Q: What chemical problem does this site on the Zn-ribbon motif protein pose for a nanobody?

A: It mixes basic and acidic side chains with hydrophobic patches and exposed loop backbone, so a binder must match both shape and charge. All structures and binding effects here are computed, and none is measured.

Q: The target sequence is: MKWKEMAKPNKKGPIKTIMIFCAKCRAPLYKYRKGGKGALVKCFVERIVEDHTNKQCECPNCQSTFARETLIRGTPAYKMIGGKVMAK

The starting nanobody is: QLQLVESGGGLVQPGGSLRLSCAASGFDFSGSTMAWVRQPHGKGLEYIATILSNNGYPYYSDSVKGRFTISRDNAKNTLYLQMNSLKPEDTAMYYCARLEVYHDEPHEYKGQGTQVTVSS

Structure prediction before any mutation:
Amino acid sequence: MKWKEMAKPNKKGPIKTIMIFCAKCRAPLYKYRKGGKGALVKCFVERIVEDHTNKQCECPNCQSTFARETLIRGTPAYKMIGGKVMAK
Amino acid sequence: QLQLVESGGGLVQPGGSLRLSCAASGFDFSGSTMAWVRQPHGKGLEYIATILSNNGYPYYSDSVKGRFTISRDNAKNTLYLQMNSLKPEDTAMYYCARLEVYHDEPHEYKGQGTQVTVSS
Repeated sequence: MKWKEMAKPNKKGPIKTIMIFCAKCRAPLYKYRKGGKGALVKCFVERIVEDHTNKQCECPNCQSTFARETLIRGTPAYKMIGGKVMAK
Repeated sequence: QLQLVESGGGLVQPGGSLRLSCAASGFDFSGSTMAWVRQPHGKGLEYIATILSNNGYPYYSDSVKGRFTISRDNAKNTLYLQMNSLKPEDTAMYYCARLEVYHDEPHEYKGQGTQVTVSS
């Protein structure tokens, strides 16, 4: 447990807006508000600003499945499949 | 201060219906993802329904999908759970919860709960 969690509350944290792309065909998938600097392993649905997909968790251009829908302690998320997405 | 007050629980026969309500105060309800969580006696928590703040889109666990409907009234700061076709296995304490993502981790705040008992 690090003493940093005792810092004053940050309701949104250091939010950075990123674009998430299909690793295969580079089609845009999501415009996403990321709260931390770590690797993109999941997207919380409430933080998706723009959804460019047609079918849930499938690339709109090449139909590659890039994520799986999940609930993380009740909170909706898309768990990214390794190697299927890239962020910038 | 944050408050979540559940009501509408009670004793009902199998196949019956109940509507739970949750009065919320002390936080931005319309901007919050809300959920119903239940705990059968002596067991862990089960997250059964979630409703997004953005578009009000609902999510359900497989155990309640098709039978329960989550809804919200942002003007009244109230969360609802319509429970139909109730079964004995739905017997549990039902909690209203505010969910939020903080530092890319989910967090929850629960009320005190309302008991639902389904028994013949």

Numbering runs sequentially along each chain, without an antibody scheme. What does the binder edit V101A do?

A: Val101 rests against target Phe44, Glu46 and Arg47, with a backbone hydrogen bond to Arg47. The mutant ranks far lower and has no reliable pose. Alanine is probably too small to fill this space.

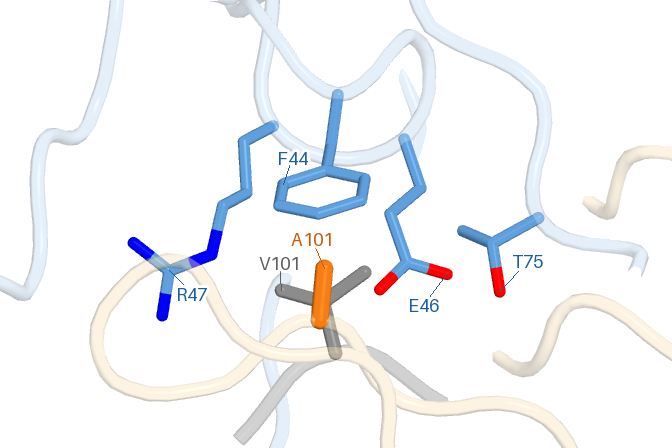
V101A beside target Phe44, Glu46 and Arg47, with the old side chain gray, the new one orange and target residues blue. In every panel, a dashed line is a polar contact in that particular model; the text follows the consensus of the predictions, so the two can differ.

Q: And E108D?

A: Glu108 only grazes target Arg73. Predicted binding is essentially unchanged, and aspartate grazes it too, though binder Pro106 loses its packing there. Length seems unimportant in so loose a contact. The start remains the parent sequence, the best so far and the basis for further edits.

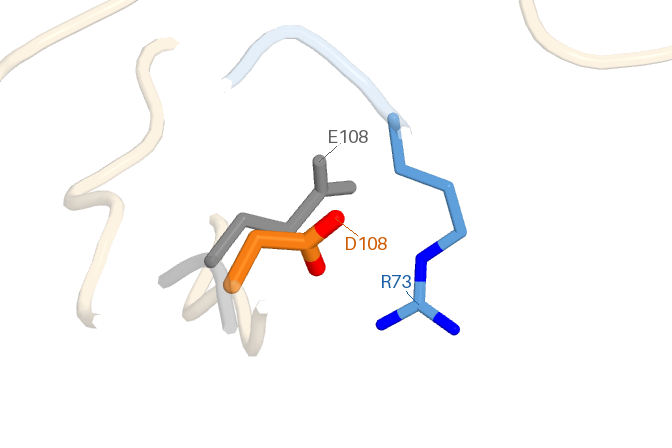
E108D beside target Arg73.

Q: What about Y57R+H103G?

A: Tyr57 has no stable contact, while His103 brushes target Gly13, Pro14 and Arg47. The modelled interface improves, making this the parent sequence. Arg57 forms a salt bridge with target Glu69, and the backbones of binder Gly103 and Asp104 hydrogen-bond to target Arg47 and Lys42, respectively. Charge pairing, glycine's flexibility or both could be responsible.

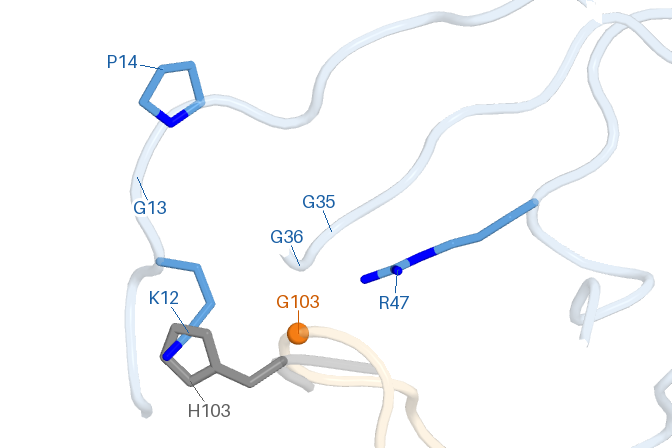
H103G near target Gly13, Pro14 and Arg47.

Q: How does L99Y+V101T fare?

A: Leu99 lies against target Gly74, and Val101 against target Phe44, Glu46 and Arg47. The pair is predicted to diminish binding sharply, leaving no dependable pose. Tyrosine may crowd the target backbone, or threonine may bury a hydroxyl where a methyl fits better.

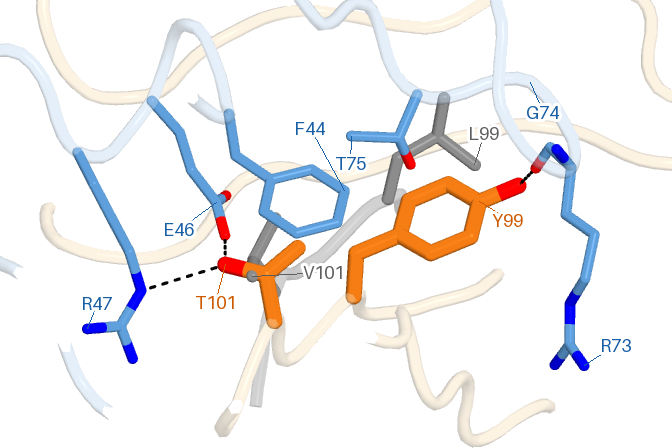
L99Y+V101T near target Phe44, Glu46, Arg47 and Gly74.

Q: And E100H+P106D?

A: Glu100 has no lasting partner. Pro106 nestles against target Phe44, Ile72 and Arg73, its backbone bonding to Arg73. This mutant ranks far lower and cannot be placed with confidence. Swapping a rigid, nonpolar ring for a charge is a plausible cause, although His100 may contribute.

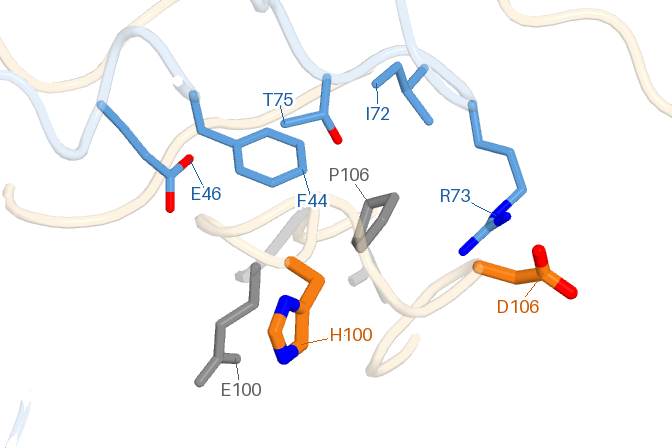
E100H+P106D laid onto the parent's pose, near target Phe44, Ile72 and Arg73.

Q: What happens with T33R+V101F?

A: Thr33 hydrogen-bonds to target Glu46, which Val101 also touches along with target Phe44 and Arg47. The modelled interface deteriorates severely, with no trustworthy pose. Arginine could in principle pair with the glutamate, but either replacement may be too bulky.

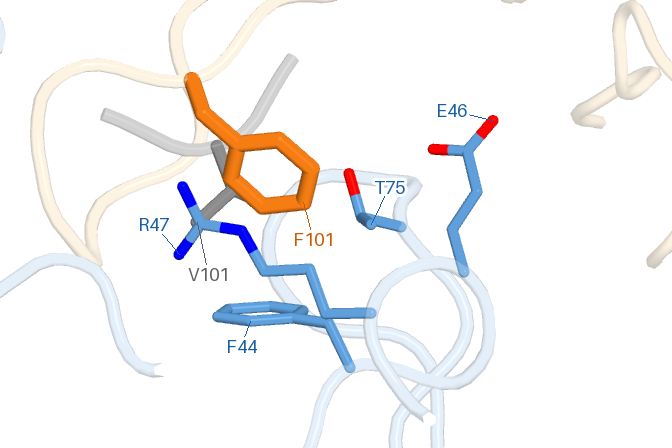
V101F beside target Phe44, Glu46 and Arg47.

Q: And L99V+Y102W?

A: Leu99 meets target Gly74, while Tyr102 skims target Pro9, Asn10, Lys12 and Arg47. The mutant ranks lower, and its placement is uncertain. Valine may lack leucine's reach, or tryptophan may be hard to accommodate.

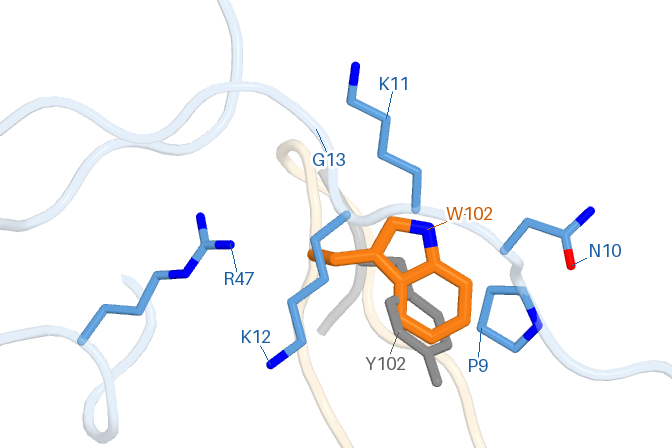
Y102W near target Pro9, Asn10, Lys12 and Arg47.

Q: What does S53G do?

A: Ser53 has no regular contact in this parent sequence. The ranking is about level, and the edit is not kept. Glycine also finds no partner, which probably explains the indifference, although binder Gln112 now touches target Trp3.

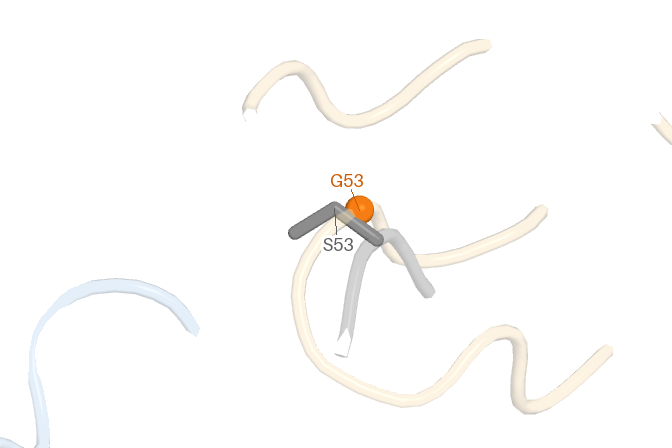
S53G, with no target residue close enough to draw.

Q: How about G103A+D104K?

A: Gly103 bonds through its backbone to target Arg47. Asp104 forms salt bridges with target Lys34 and Arg47, plus hydrogen bonds to target Gly36 and Lys42. These edits are predicted to diminish binding greatly, and no clear pose emerges. Lysine is probably repelled by this basic patch, while alanine's share is unknown.

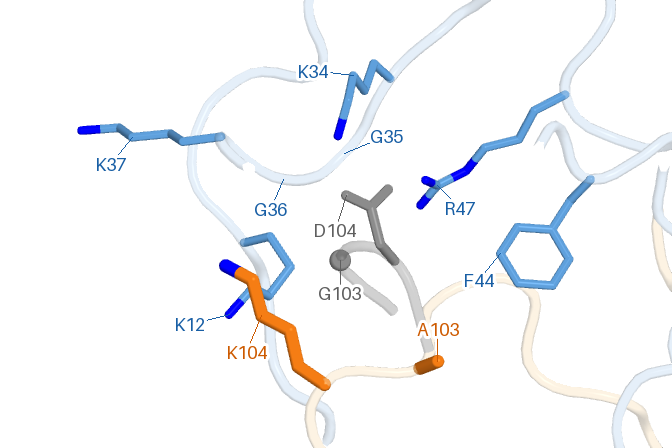
G103A+D104K laid onto the parent's pose, near target Lys34, Gly36 and Arg47.

Q: And Y59K+G103H?

A: Tyr59 covers target Leu71 and Pro76, and Gly103 bonds to target Arg47. The mutant ranks much lower, without a reliable pose. Lysine may replace the aromatic face poorly on this nonpolar surface, but the returning histidine could also matter.

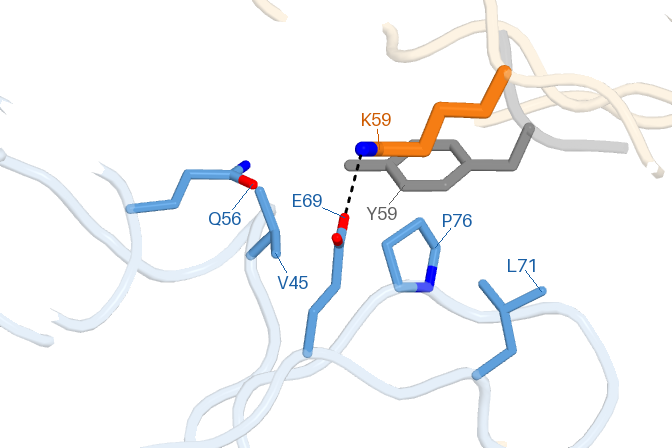
Y59K near target Glu69, Leu71 and Pro76.

Q: What about Y102I?

A: Tyr102 only brushes target Pro9, Asn10, Lys12 and Arg47. This edit is predicted to boost binding and joins the parent sequence. Ile102 itself just grazes Arg47, but binder Val101 gains backbone hydrogen bonds to target Asn10 and Glu46. The smaller, branched side chain may help the loop settle.

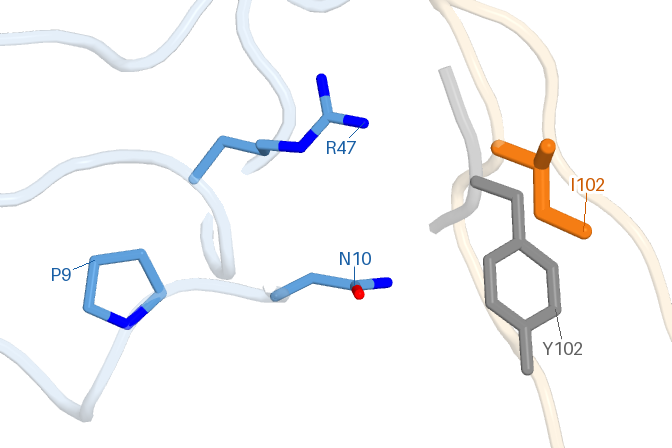
Y102I near target Pro9, Asn10 and Arg47.

Q: And V101P+G103H?

A: Val101 contacts target Phe44, Glu46 and Arg47, with backbone bonds to the latter two and Asn10. Gly103 also bonds to Arg47. The modelled interface deteriorates. In a shifted pose, Pro101 keeps only the Phe44 packing and Arg47 bond, while His103 retains its Arg47 bond and touches target Gly13. Binder Ile102 reaches Asn10, but binder Pro106 leaves Phe44. The losses may outweigh the gains, and neither edit is isolated.

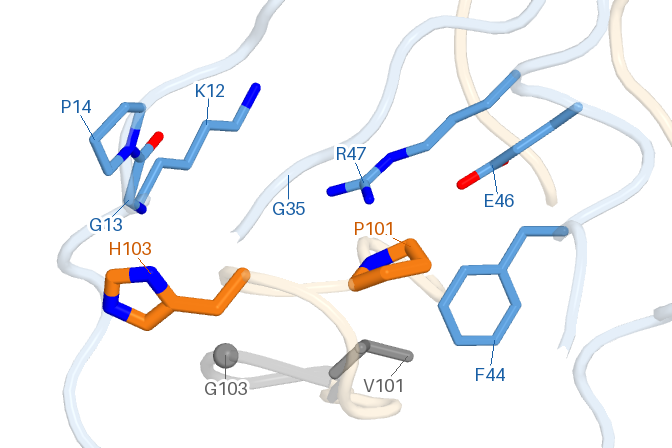
V101P+G103H near target Gly13, Phe44, Glu46 and Arg47.

Q: How does N54K+V101P compare?

A: Asn54 has no stable partner, and Val101 has the contacts just described. This mutant ranks higher and becomes the parent sequence. The pose shifts, with Pro101 again holding target Phe44 and Arg47. Lys54 hydrogen-bonds to the backbone of target Val45 and Ile48, and its own backbone bonds to target Glu46, which binder Leu52 and Ser53 now engage too. This network plausibly outweighs the packing that binder Asp104 and Pro106 lose on target Gly35 and Phe44, respectively. Whether proline helps is unresolved.

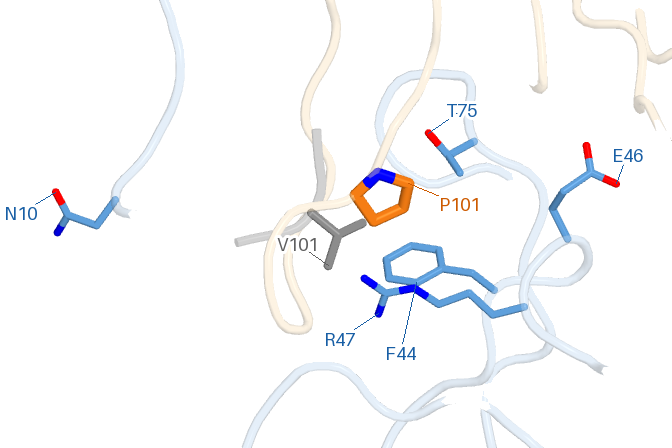
V101P near target Asn10, Phe44, Glu46 and Arg47.

Q: What about S53G+P101V?

A: Ser53 now bonds to target Glu46 through both side chain and backbone, and Pro101 meets target Phe44 and Arg47. The pair is predicted to diminish binding. Valine regains contacts with Glu46 and Arg47, but binder positions 52 to 54 release Glu46, and binder Tyr59 loses a hydrogen bond to target Glu69. Serine may matter once it has a partner, though valine could also unsettle the pose.

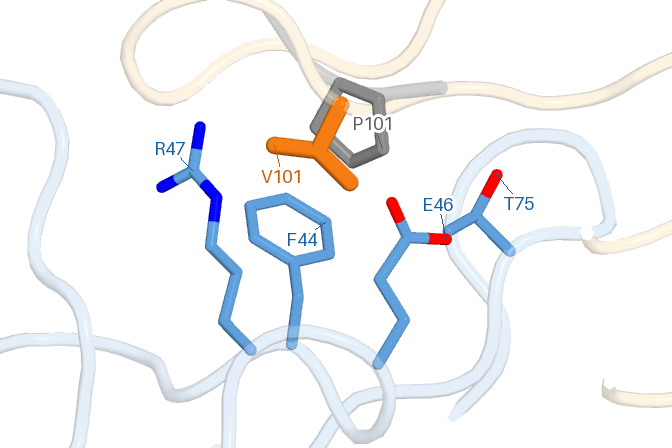
P101V beside target Phe44, Glu46 and Arg47.

Q: And L52K+I102L?

A: Leu52 leans on target Glu46 and Pro76, and Ile102 on target Pro9. The mutant ranks far lower, with no credible placement. Burying lysine's charge may be costly even near a glutamate, or leucine's different branching may disturb the loop.

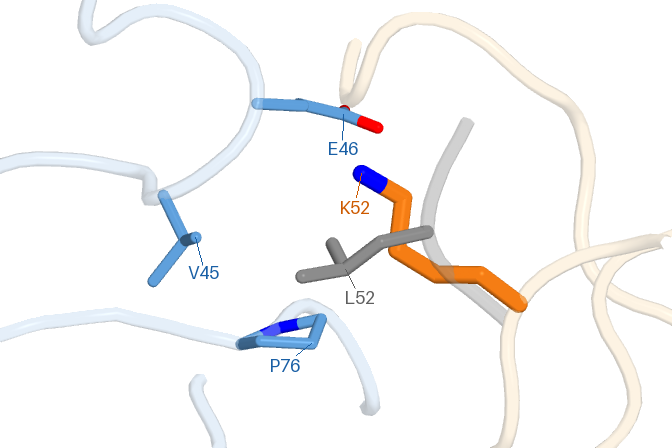
L52K near target Val45, Glu46 and Pro76.

Q: What does R57Y+E108Q do?

A: Arg57 and Glu108 now form salt bridges with target Glu69 and Arg73, respectively. The modelled interface deteriorates markedly. Tyr57 finds no steady partner, Gln108 merely brushes Arg73, and binder Tyr59 and Pro101 lose hydrogen bonds. Removing the charge pairs is the likely cause, despite gains that include a bridge from binder Asp104 to target Arg47.

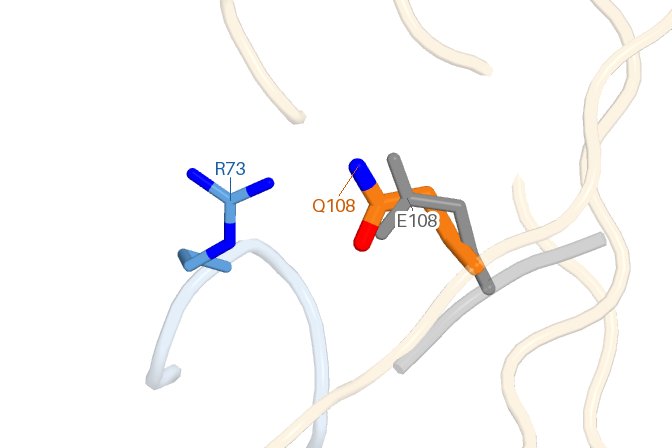
E108Q beside target Arg73.

Q: And Y59K+Y109R?

A: Tyr59 lies across target Glu69, Leu71 and Pro76 and hydrogen-bonds to Glu69, while Tyr109 hardly reaches target Lys8. This mutant ranks far lower and lacks a dependable pose. Both mutants containing Y59K fare poorly, which suggests the ring matters, though neither isolates it.

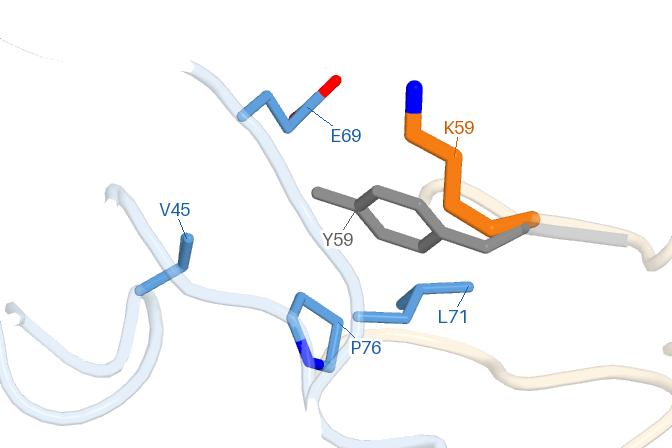
Y59K laid onto the parent's pose, near target Glu69, Leu71 and Pro76.

Q: Which design ranks highest overall?

A: The one carrying N54K+Y57R+V101P+Y102I+H103G. It ranks far higher than the start, with moderate confidence in its predicted interface.

Its sequence is: QLQLVESGGGLVQPGGSLRLSCAASGFDFSGSTMAWVRQPHGKGLEYIATILSKNGRPYYSDSVKGRFTISRDNAKNTLYLQMNSLKPEDTAMYYCARLEPIGDEPHEYKGQGTQVTVSS

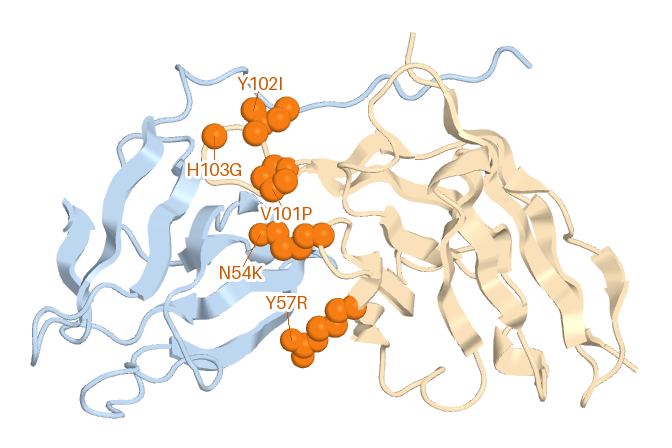
The final complex, with the target pale blue, the binder pale orange and side chains that differ from the start as orange spheres.

Q: What does this target want from a binder?

A: The predictions favor matched charges: binder Arg57 opposite target Glu69, and acidic binder residues at 104 and 108 opposite target Lys34 and Arg73. They also favor hydrogen bonding from binder Thr33, Ser53 and Lys54 around target Glu46.

For packing, they favor a compact, nonpolar valine or proline at 101 against target Phe44, with proline preferred only alongside binder Lys54. Binder Leu52 and Tyr59 cover target Pro76, binder Tyr47 and Leu99 meet target Gly74, and binder Pro106 rests on target Ile72. Isoleucine at 102 and glycine at 103 appear to suit the loop.

They disfavor alanine at 101. Less certainly, since those edits come in pairs, they also disfavor polar or bulky residues there, a positive charge at 104, removal of the salt bridges, and charged replacements at 52, 59 or 106.